# Editing a nanobody against excinuclease ABC subunit A

A protein surface that mixes charged, polar and oily side chains is awkward to cover. A binder has to shelter the oily parts from water while offering partners to the polar groups it buries. This site on excinuclease ABC subunit A, built from helices and neighbouring loops, poses that problem.

The target sequence is: MIQSFRCKHTRLLFEGGYPPRFRGFKDTAIRKLTQLDAAQTLEFLRSPPGNQLGALKGDRKEQYSIRINSQFRLCFIWTNNGPTDVEIVDYHS

The starting nanobody is: QVQLQESGGGLVQAGGSLRLSCAASGSSSSIIYAGWYRQAPGKQREFVAISTDRKILYAGSVKGRFTISRDNAKNTVYLQMNSLEPEDTAVYYCNVLQGGGEYWGQGTQVTVSA

Here is the predicted structure of the unmutated complex.
Amino acid sequence: MIQSFRCKHTRLLFEGGYPPRFRGFKDTAIRKLTQLDAAQTLEFLRSPPGNQLGALKGDRKEQYSIRINSQFRLCFIWTNNGPTDVEIVDYHS
Amino acid sequence: QVQLQESGGGLVQAGGSLRLSCAASGSSSSIIYAGWYRQAPGKQREFVAISTDRKILYAGSVKGRFTISRDNAKNTVYLQMNSLEPEDTAVYYCNVLQGGGEYWGQGTQVTVSA
């Protein structure tokens, strides 16, 4: 289960709020957050393949992401207790 | 291969009630999470309700009127819709995570007349 959020807007969305910055993809983002919360292992997130689970590099070393859409990804740190520092990130390029 | 069958939609007068069902077949695994989404003509699909073992969430527009529930013995998810309004008119889709896969139903029409 999700242990913590890096972003209060991502937390608000997960709790059923409606942050305006995520309006265009809110339903997909809620669905991906719910999948992340239900995940028992990191490998669980490789299915469906549209998640495009990947390890991040550079400033986000130690993080993973799953795809929300062509522009946004759900980023997190995977721990033995579940995902931490969960954040929706604009990830074009 | 999991298949989802929605049922329980139809035409109802405003103030009325409907109960949607979404039965999962093709797997013996438990439902890990379930959700209901809806799409009205000319609008984007919107979140209605989500249920996991740990939480239940509702969209603000349906909170207090709709109730999501699950029967894990039957691998079935329900949406009880009370105090229906014409604005609830949409195709309703169930969404299920089961056995490591994510699945969507074909949709069931709900029409609420004034």

All structures and outcomes here are computed predictions, untested by experiment. Numbering runs sequentially along each chain, without an antibody scheme. Edits always belong to the nanobody, whose binding loops are CDR1, CDR2 and CDR3. Each design is built from and compared with the parent, the best design so far.

## Tyr33Ser and Leu57Ser

Small serines replace Tyr33 in CDR1 and Leu57 in CDR2. The starting nanobody cannot be placed reliably on the target, so their contacts are unknown. Predicted binding is impaired. The variant's placement is also uncertain, leaving no structural explanation, and the start remains the parent.

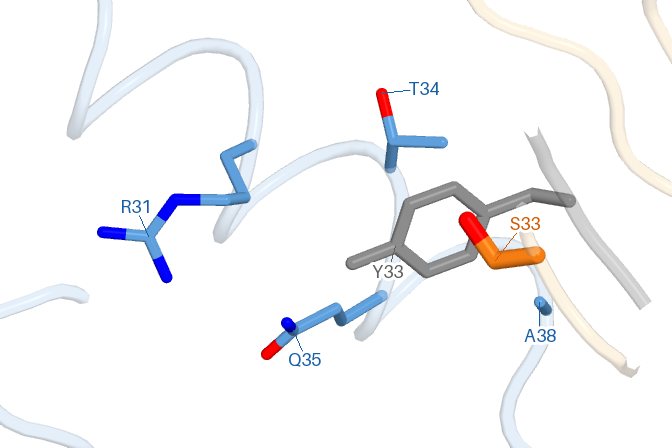
Tyr33Ser, with the old side chain gray, the new one orange, and target Arg31, Thr34, Gln35 and Ala38 blue. Throughout, dashed lines are the polar contacts of just the one model drawn; only those that persist from model to model count as bonds in the text.

## Arg54Gly and Lys55Arg

In CDR2, where contacts are still unknown, one positive side chain is removed and its neighbour becomes arginine. Compared with the parent, modelled binding is judged about equivalent. With no dependable structure, two neutral edits cannot be told from two that cancel. Neither is kept.

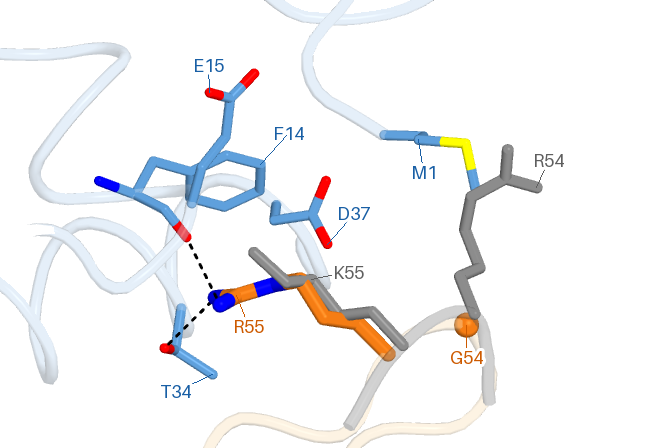
Arg54Gly and Lys55Arg with target Met1, Phe14, Glu15, Thr34 and Asp37.

## Ile50Leu and Leu57Lys

CDR2's Ile50 changes its branching and Leu57 becomes positively charged; neither has known contacts. The predicted complex appears less stable than the parent's. Its geometry is too uncertain to say why, and the edits are dropped.

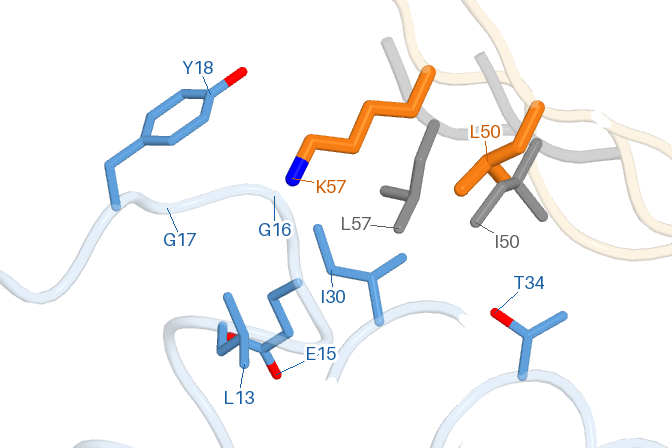
Ile50Leu and Leu57Lys with target Glu15, Gly16, Ile30 and Thr34.

## Ile32Val and Lys55Arg

Ile32 in CDR1 loses a carbon and Lys55 again becomes arginine, with no known contacts to start from. In the model, the pair makes the nanobody far stickier toward the target, and this design becomes the parent.

An interface now emerges. Binder Val32 rests against target Phe44. Binder Arg55 lies against target Phe14, hydrogen-bonds to its backbone and to Thr34, and forms a salt bridge with Asp37. Arginine's broad tip can reach more partners than lysine's, which may help, but the earlier Lys55Arg design brings no gain and neither edit is tested alone.

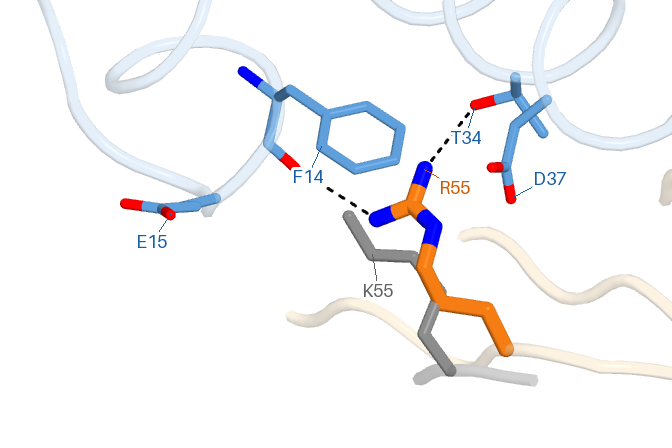
Lys55Arg with target Phe14, Glu15, Thr34 and Asp37.

## Tyr33Arg and Gly100Gln

Binder Tyr33 lies across target Arg31, Thr34 and Gln35, while Gly100 in CDR3 grazes target Ser47 and Pro48. According to the model, these edits greatly decrease binding, so the parent stays. No reliable placement survives. A positive charge beside target Arg31 could be repelled, and glutamine could crowd the loop.

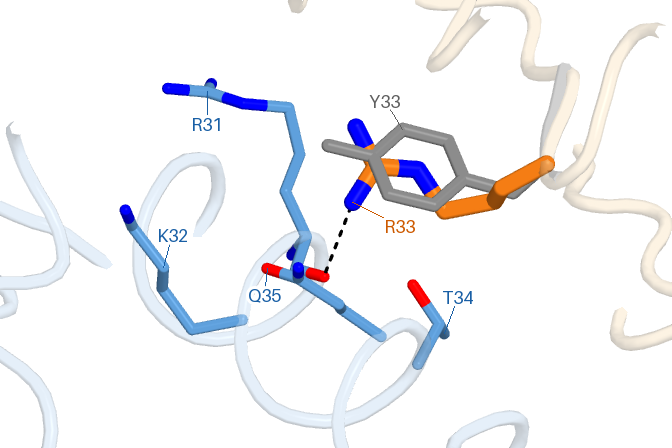
Tyr33Arg with target Arg31, Lys32, Thr34 and Gln35.

## Thr52Ser and Gly99Ser

Thr52 in CDR2 brushes target Thr34, and Gly99 in CDR3 has no lasting contact. The variant with serine at both is predicted to be the stronger binder and becomes the parent.

Ser52 keeps the light touch, while Ser99's backbone hydrogen-bonds to target Ser47. Binder Tyr37 gains a hydrogen bond to target Arg31, and binder Arg54 settles against target Asp37 as Arg55 loses its salt bridge there. The added hydrogen bonds may explain the pair's advantage.

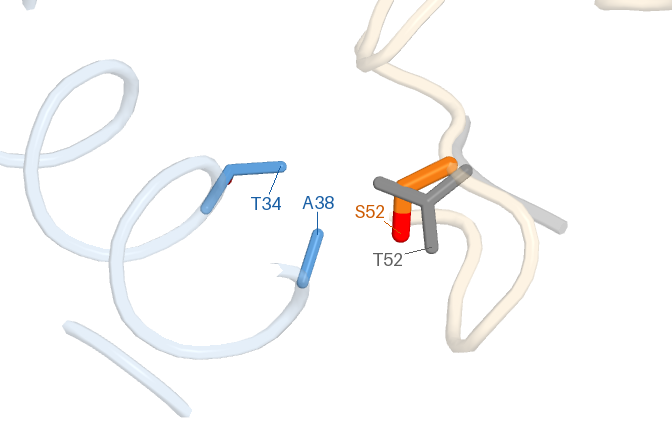
Thr52Ser with target Thr34 and Ala38.

## Leu57Arg and Glu102Arg

Binder Leu57 sits against target Gly16, and Glu102 in CDR3 forms a salt bridge with target Arg31. With arginine at both, predicted binding is severely impaired, and the edits are discarded. The variant has no trustworthy placement. Turning attraction to target Arg31 into repulsion is a plausible cause, though losing the leucine may also matter.

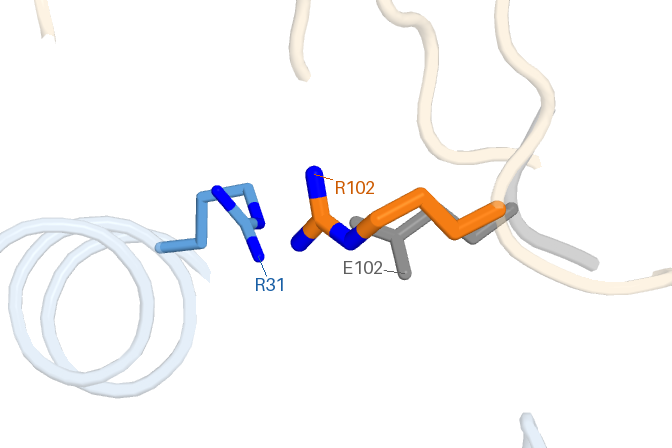
Glu102Arg with target Arg31, the variant laid onto the earlier design's pose.

## Arg54Phe and Leu57Thr

Binder Arg54 contacts target Met1 and Asp37, and Leu57 covers target Gly16. Set against the parent, the variant's computed binding is far worse, so it is dropped.

Phe54 meets target Met1 and Ala38, while Thr57 only skims target Phe14, Glu15 and Gly16. Hydrogen bonds to target Arg31 and Thr34 also disappear. Looser packing and fewer polar links probably both contribute.

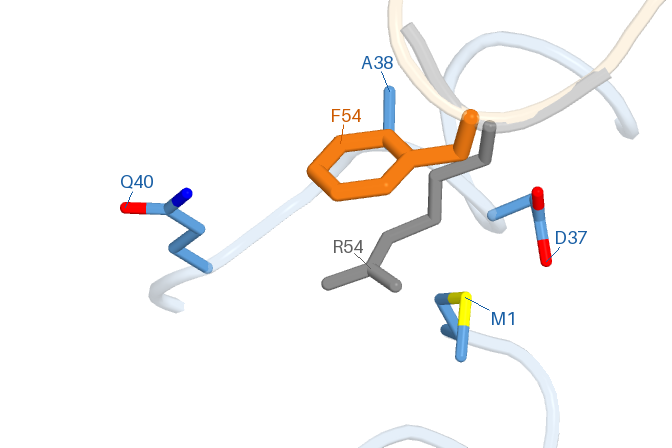
Arg54Phe with target Met1, Asp37, Ala38 and Gln40.

## Arg55Met and Asn95Tyr

Binder Arg55 hydrogen-bonds to target Thr34 and the Phe14 backbone, while Asn95 in CDR3 just reaches target Arg31. Carrying these edits, the modelled complex appears much less stable, and the parent stands.

Met55 still leans on target Phe14 but cannot supply arginine's hydrogen bonds. Tyr95 presses against target Arg31, which loses its contacts with binder Tyr33, Tyr37 and Ile50, suggesting that the new ring displaces useful neighbours.

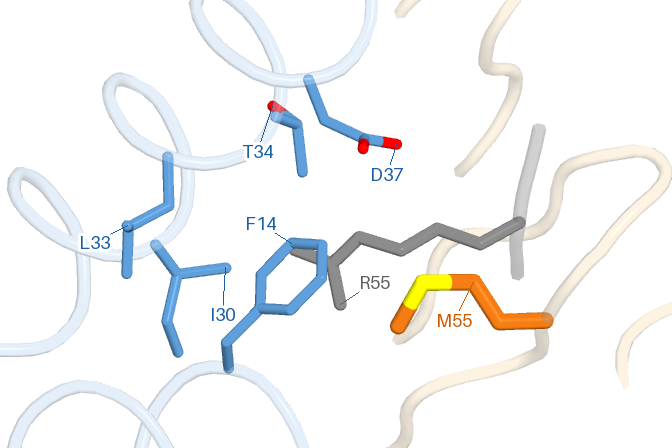
Arg55Met with target Phe14, Ile30, Leu33, Thr34 and Asp37.

## Leu97Arg and Ser99Glu

In CDR3, Leu97 touches target Gln35 and Pro48, and Ser99's backbone bonds to target Ser47. The two charged replacements are predicted to make the nanobody stickier, and both are carried forward.

Arg97 lies along target Phe44 and Ser47 and hydrogen-bonds to their backbones, while Glu99 also contacts Phe44. Arginine may suit this spot because its long stem packs while its tip donates hydrogen bonds. Elsewhere, binder Tyr33 bonds to target Gln35, and binder Arg45 and Arg54 form salt bridges with target Asp27 and Asp37, respectively. These gains apparently outweigh lost contacts with target Arg31.

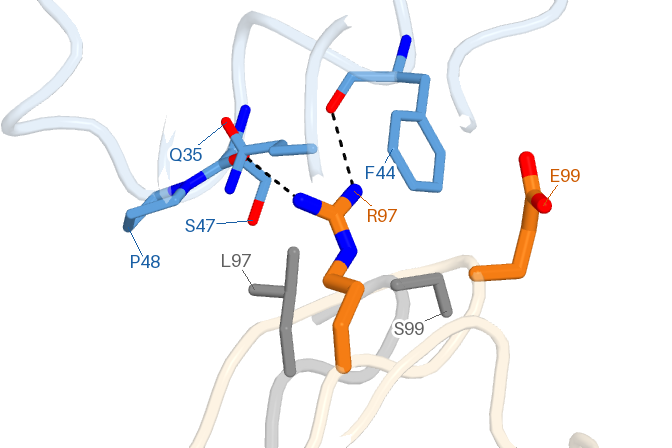
Leu97Arg and Ser99Glu with target Gln35, Phe44, Ser47 and Pro48.

## Arg55Ser and Gly101Arg

Binder Arg55 rests on target Phe14 and bonds to Thr34, while Gly101 in CDR3 grazes target Ser47. The model has these edits sharply decreasing binding, and neither is kept.

The nanobody docks differently, with Ser55 faintly touching target Ile30, Arg31 and Thr34, and Arg101 just reaching target Glu15. A lost anchor, added loop bulk or both may unseat it.

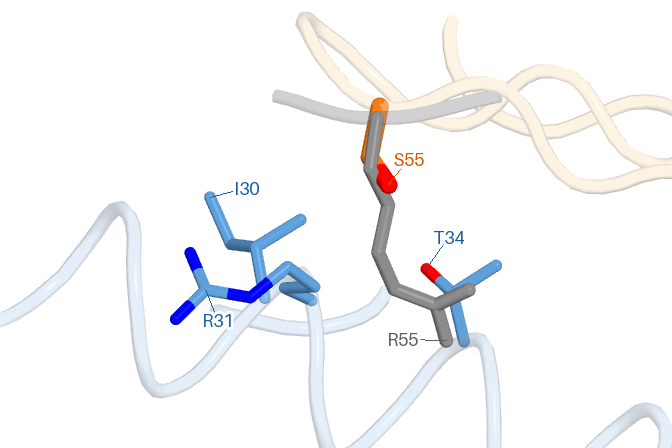
Arg55Ser with target Ile30, Arg31 and Thr34, the old binder laid onto the new pose.

## Leu57Tyr and Gly100Ala

Binder Leu57 covers target Gly16, and Gly100's backbone now hydrogen-bonds to target Ser47. With both enlarged, the variant is expected to be the weaker binder, so the parent remains.

Tyr57 bonds to the backbone of target Phe14 and contacts Ile30, but Ala100 only brushes target Ser47. Losing that hydrogen bond, along with the salt bridge to target Asp27, may cost more than tyrosine adds.

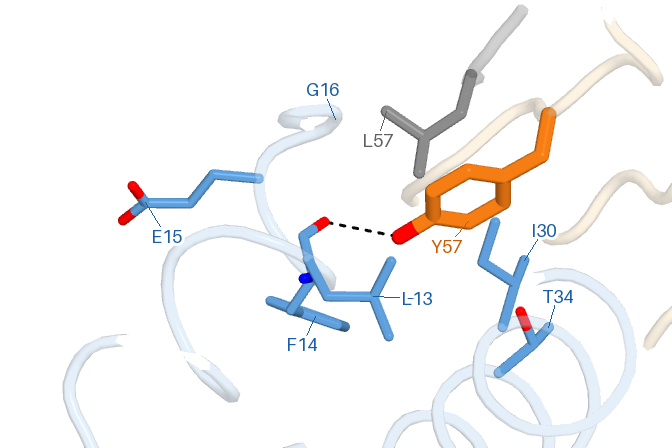
Leu57Tyr with target Phe14, Gly16, Ile30 and Thr34.

## Val32Ala and Asn95Phe

Binder Val32 meets target Phe44, and Asn95 lightly touches target Arg31. Under these edits, computed binding is impaired, and they are set aside.

Ala32 still reaches target Phe44, Phe95 lies against target Arg31, and the framework gains hydrogen bonds. However, binder Arg45 loses its bridge to target Asp27, and Arg54 its bond to the target Asp37 backbone. This mixed exchange offers no clear cause.

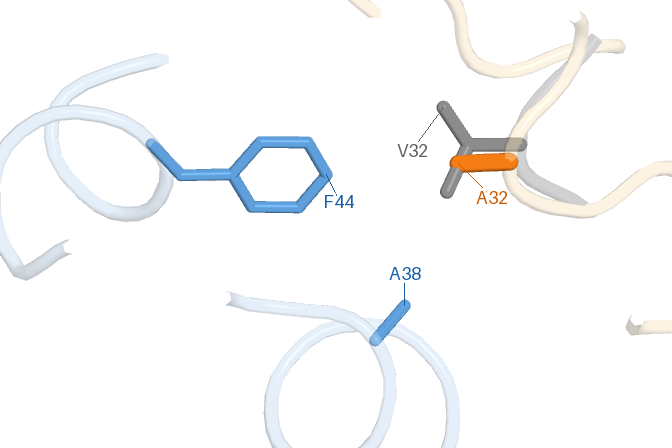
Val32Ala with target Ala38 and Phe44.

## Leu57Tyr and Asn95Glu

Tyrosine again replaces the leucine over target Gly16, while Asn95, at the edge of target Arg31, turns acidic. Predicted binding is judged far worse than the parent's, and the design is dropped.

Glu95 finds no steady partner despite its complementary charge. The nanobody shifts, bringing Tyr57 to target Asp27 and Ile30. The shift probably hurts because it costs the hydrogen bond to target Gln35 and the salt bridge to Asp27.

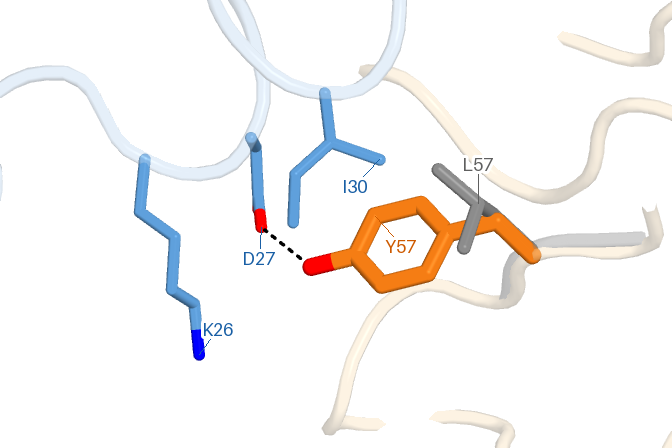
Leu57Tyr with target Lys26, Asp27 and Ile30, the old binder laid onto the new pose.

## Ile50Val and Leu57Ile

Binder Ile50 sits on target Thr34 and Leu57 on target Gly16; both replacements stay hydrophobic. The predicted complex appears far less stable, leaving the parent in place.

Val50 retains target Thr34, while Ile57 contacts target Ile30 instead of Gly16. Exact shape may matter here, though the contacts hardly explain so large a loss.

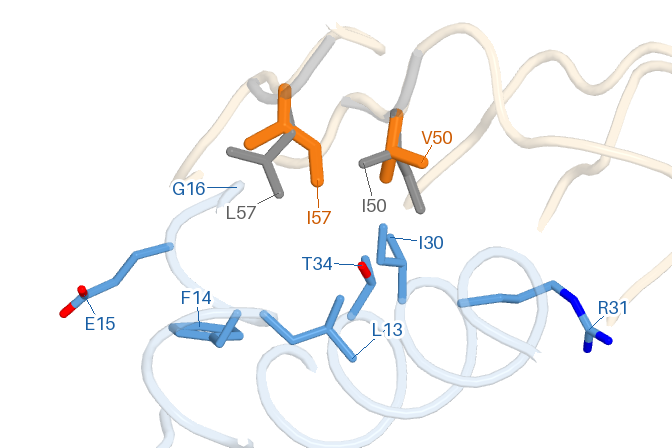
Ile50Val and Leu57Ile with target Phe14, Gly16, Ile30 and Thr34.

## Arg55Leu and Gly100Asn

Binder Arg55 engages target Phe14 and Thr34, and Gly100 bonds to target Ser47. As modelled, the edits leave the nanobody much less sticky, so neither is retained.

Asn100 preserves the backbone bond. Leu55 keeps target Phe14 but loses the hydrogen bond to Thr34, and binder Leu57 leaves target Gly16. As with methionine, oily contact alone seems insufficient at position 55, although asparagine may share the blame.

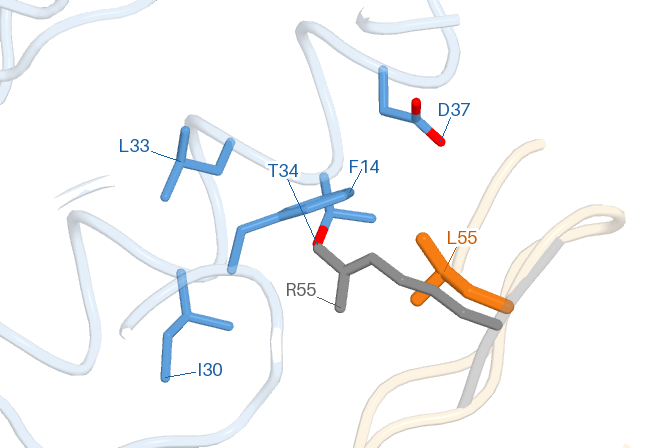
Arg55Leu with target Phe14, Ile30, Leu33, Thr34 and Asp37.

## Glu99Thr and Gly101Phe

Binder Glu99 lies against target Phe44, and Gly101 skims target Ser47. According to the model, the pair greatly decreases binding, and the parent stays. The variant cannot be placed with confidence, so crowding of CDR3 by the new ring is only a guess.

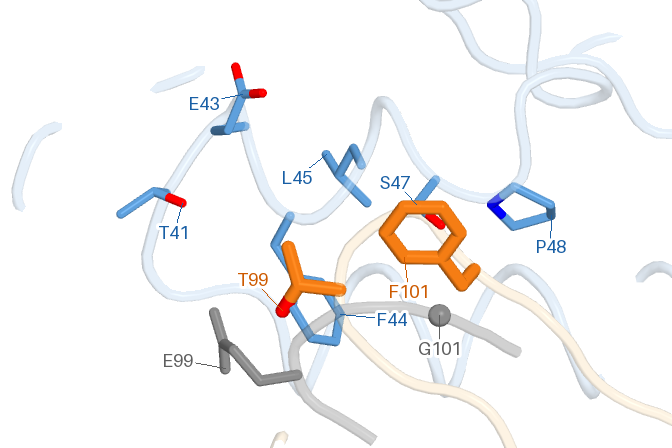
Glu99Thr and Gly101Phe with target Phe44, Ser47 and Pro48, the variant laid onto the earlier design's pose.

## Arg54Thr and Arg97Val

Binder Arg54 touches target Met1 and holds Asp37 by both charge and backbone, while Arg97 bonds to the backbones of target Phe44 and Ser47. The variant is predicted to be much the weaker binder and is discarded.

Thr54 keeps target Met1 and hydrogen-bonds to Asp37, but the salt bridge is gone. Val97 makes no lasting contact, and binder Glu99 leaves target Phe44. The shorter side chains probably lack the reach and charge these positions use.

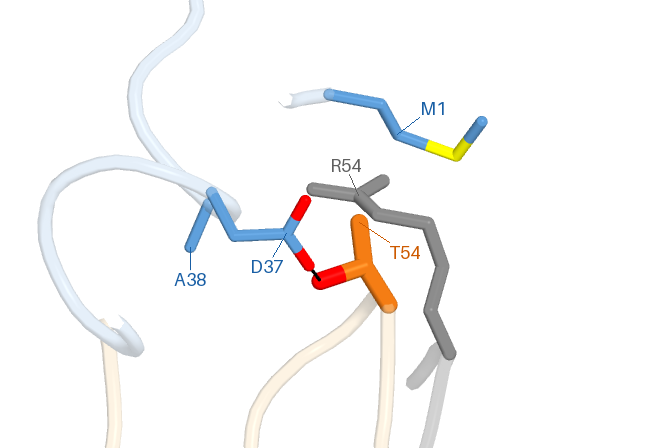
Arg54Thr with target Met1, Asp37 and Ala38.

## The resulting nanobody

The best design carries Ile32Val, Thr52Ser, Lys55Arg, Leu97Arg and Gly99Glu, the last by way of serine. It is predicted to bind far better than the start, through a confidently modelled interface.

Its sequence is: QVQLQESGGGLVQAGGSLRLSCAASGSSSSIVYAGWYRQAPGKQREFVAISSDRRILYAGSVKGRFTISRDNAKNTVYLQMNSLEPEDTAVYYCNVRQEGGEYWGQGTQVTVSA

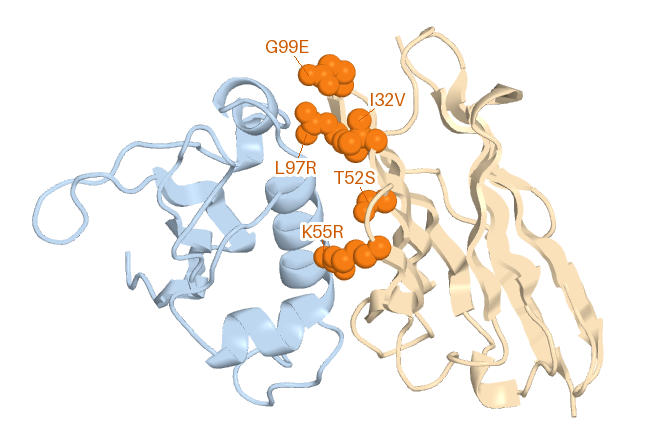
The final complex, with the target pale blue, the binder pale orange and side chains that differ from the start as orange spheres.

## What this target wants from a binder

Because edits come in pairs, preferences at single positions are inferences. The predictions favor long side chains that both pack and donate hydrogen bonds: binder Arg54 at target Met1 and Asp37, Arg55 at target Phe14 and Thr34, and Arg97 at target Phe44 and Ser47.

Around these, they favor closely fitted packing, with Val32 and Glu99 on target Phe44, Tyr33 on target Thr34 and Gln35, Ile50 on target Thr34, and Leu57 over target Gly16. Opposite charges complete the interface, pairing binder Glu102 with target Arg31 and binder Arg45 with target Asp27, flanked by the framework rings of Tyr37, Phe47 and Trp104.

The predictions argue against shortening the loop arginines, putting bulk or acid at binder position 95, enlarging Gly100 or Gly101, and adding positive charge near target Arg31. They also favor leaving Leu57 alone, since every design that replaces it, even with isoleucine, is predicted to bind less well.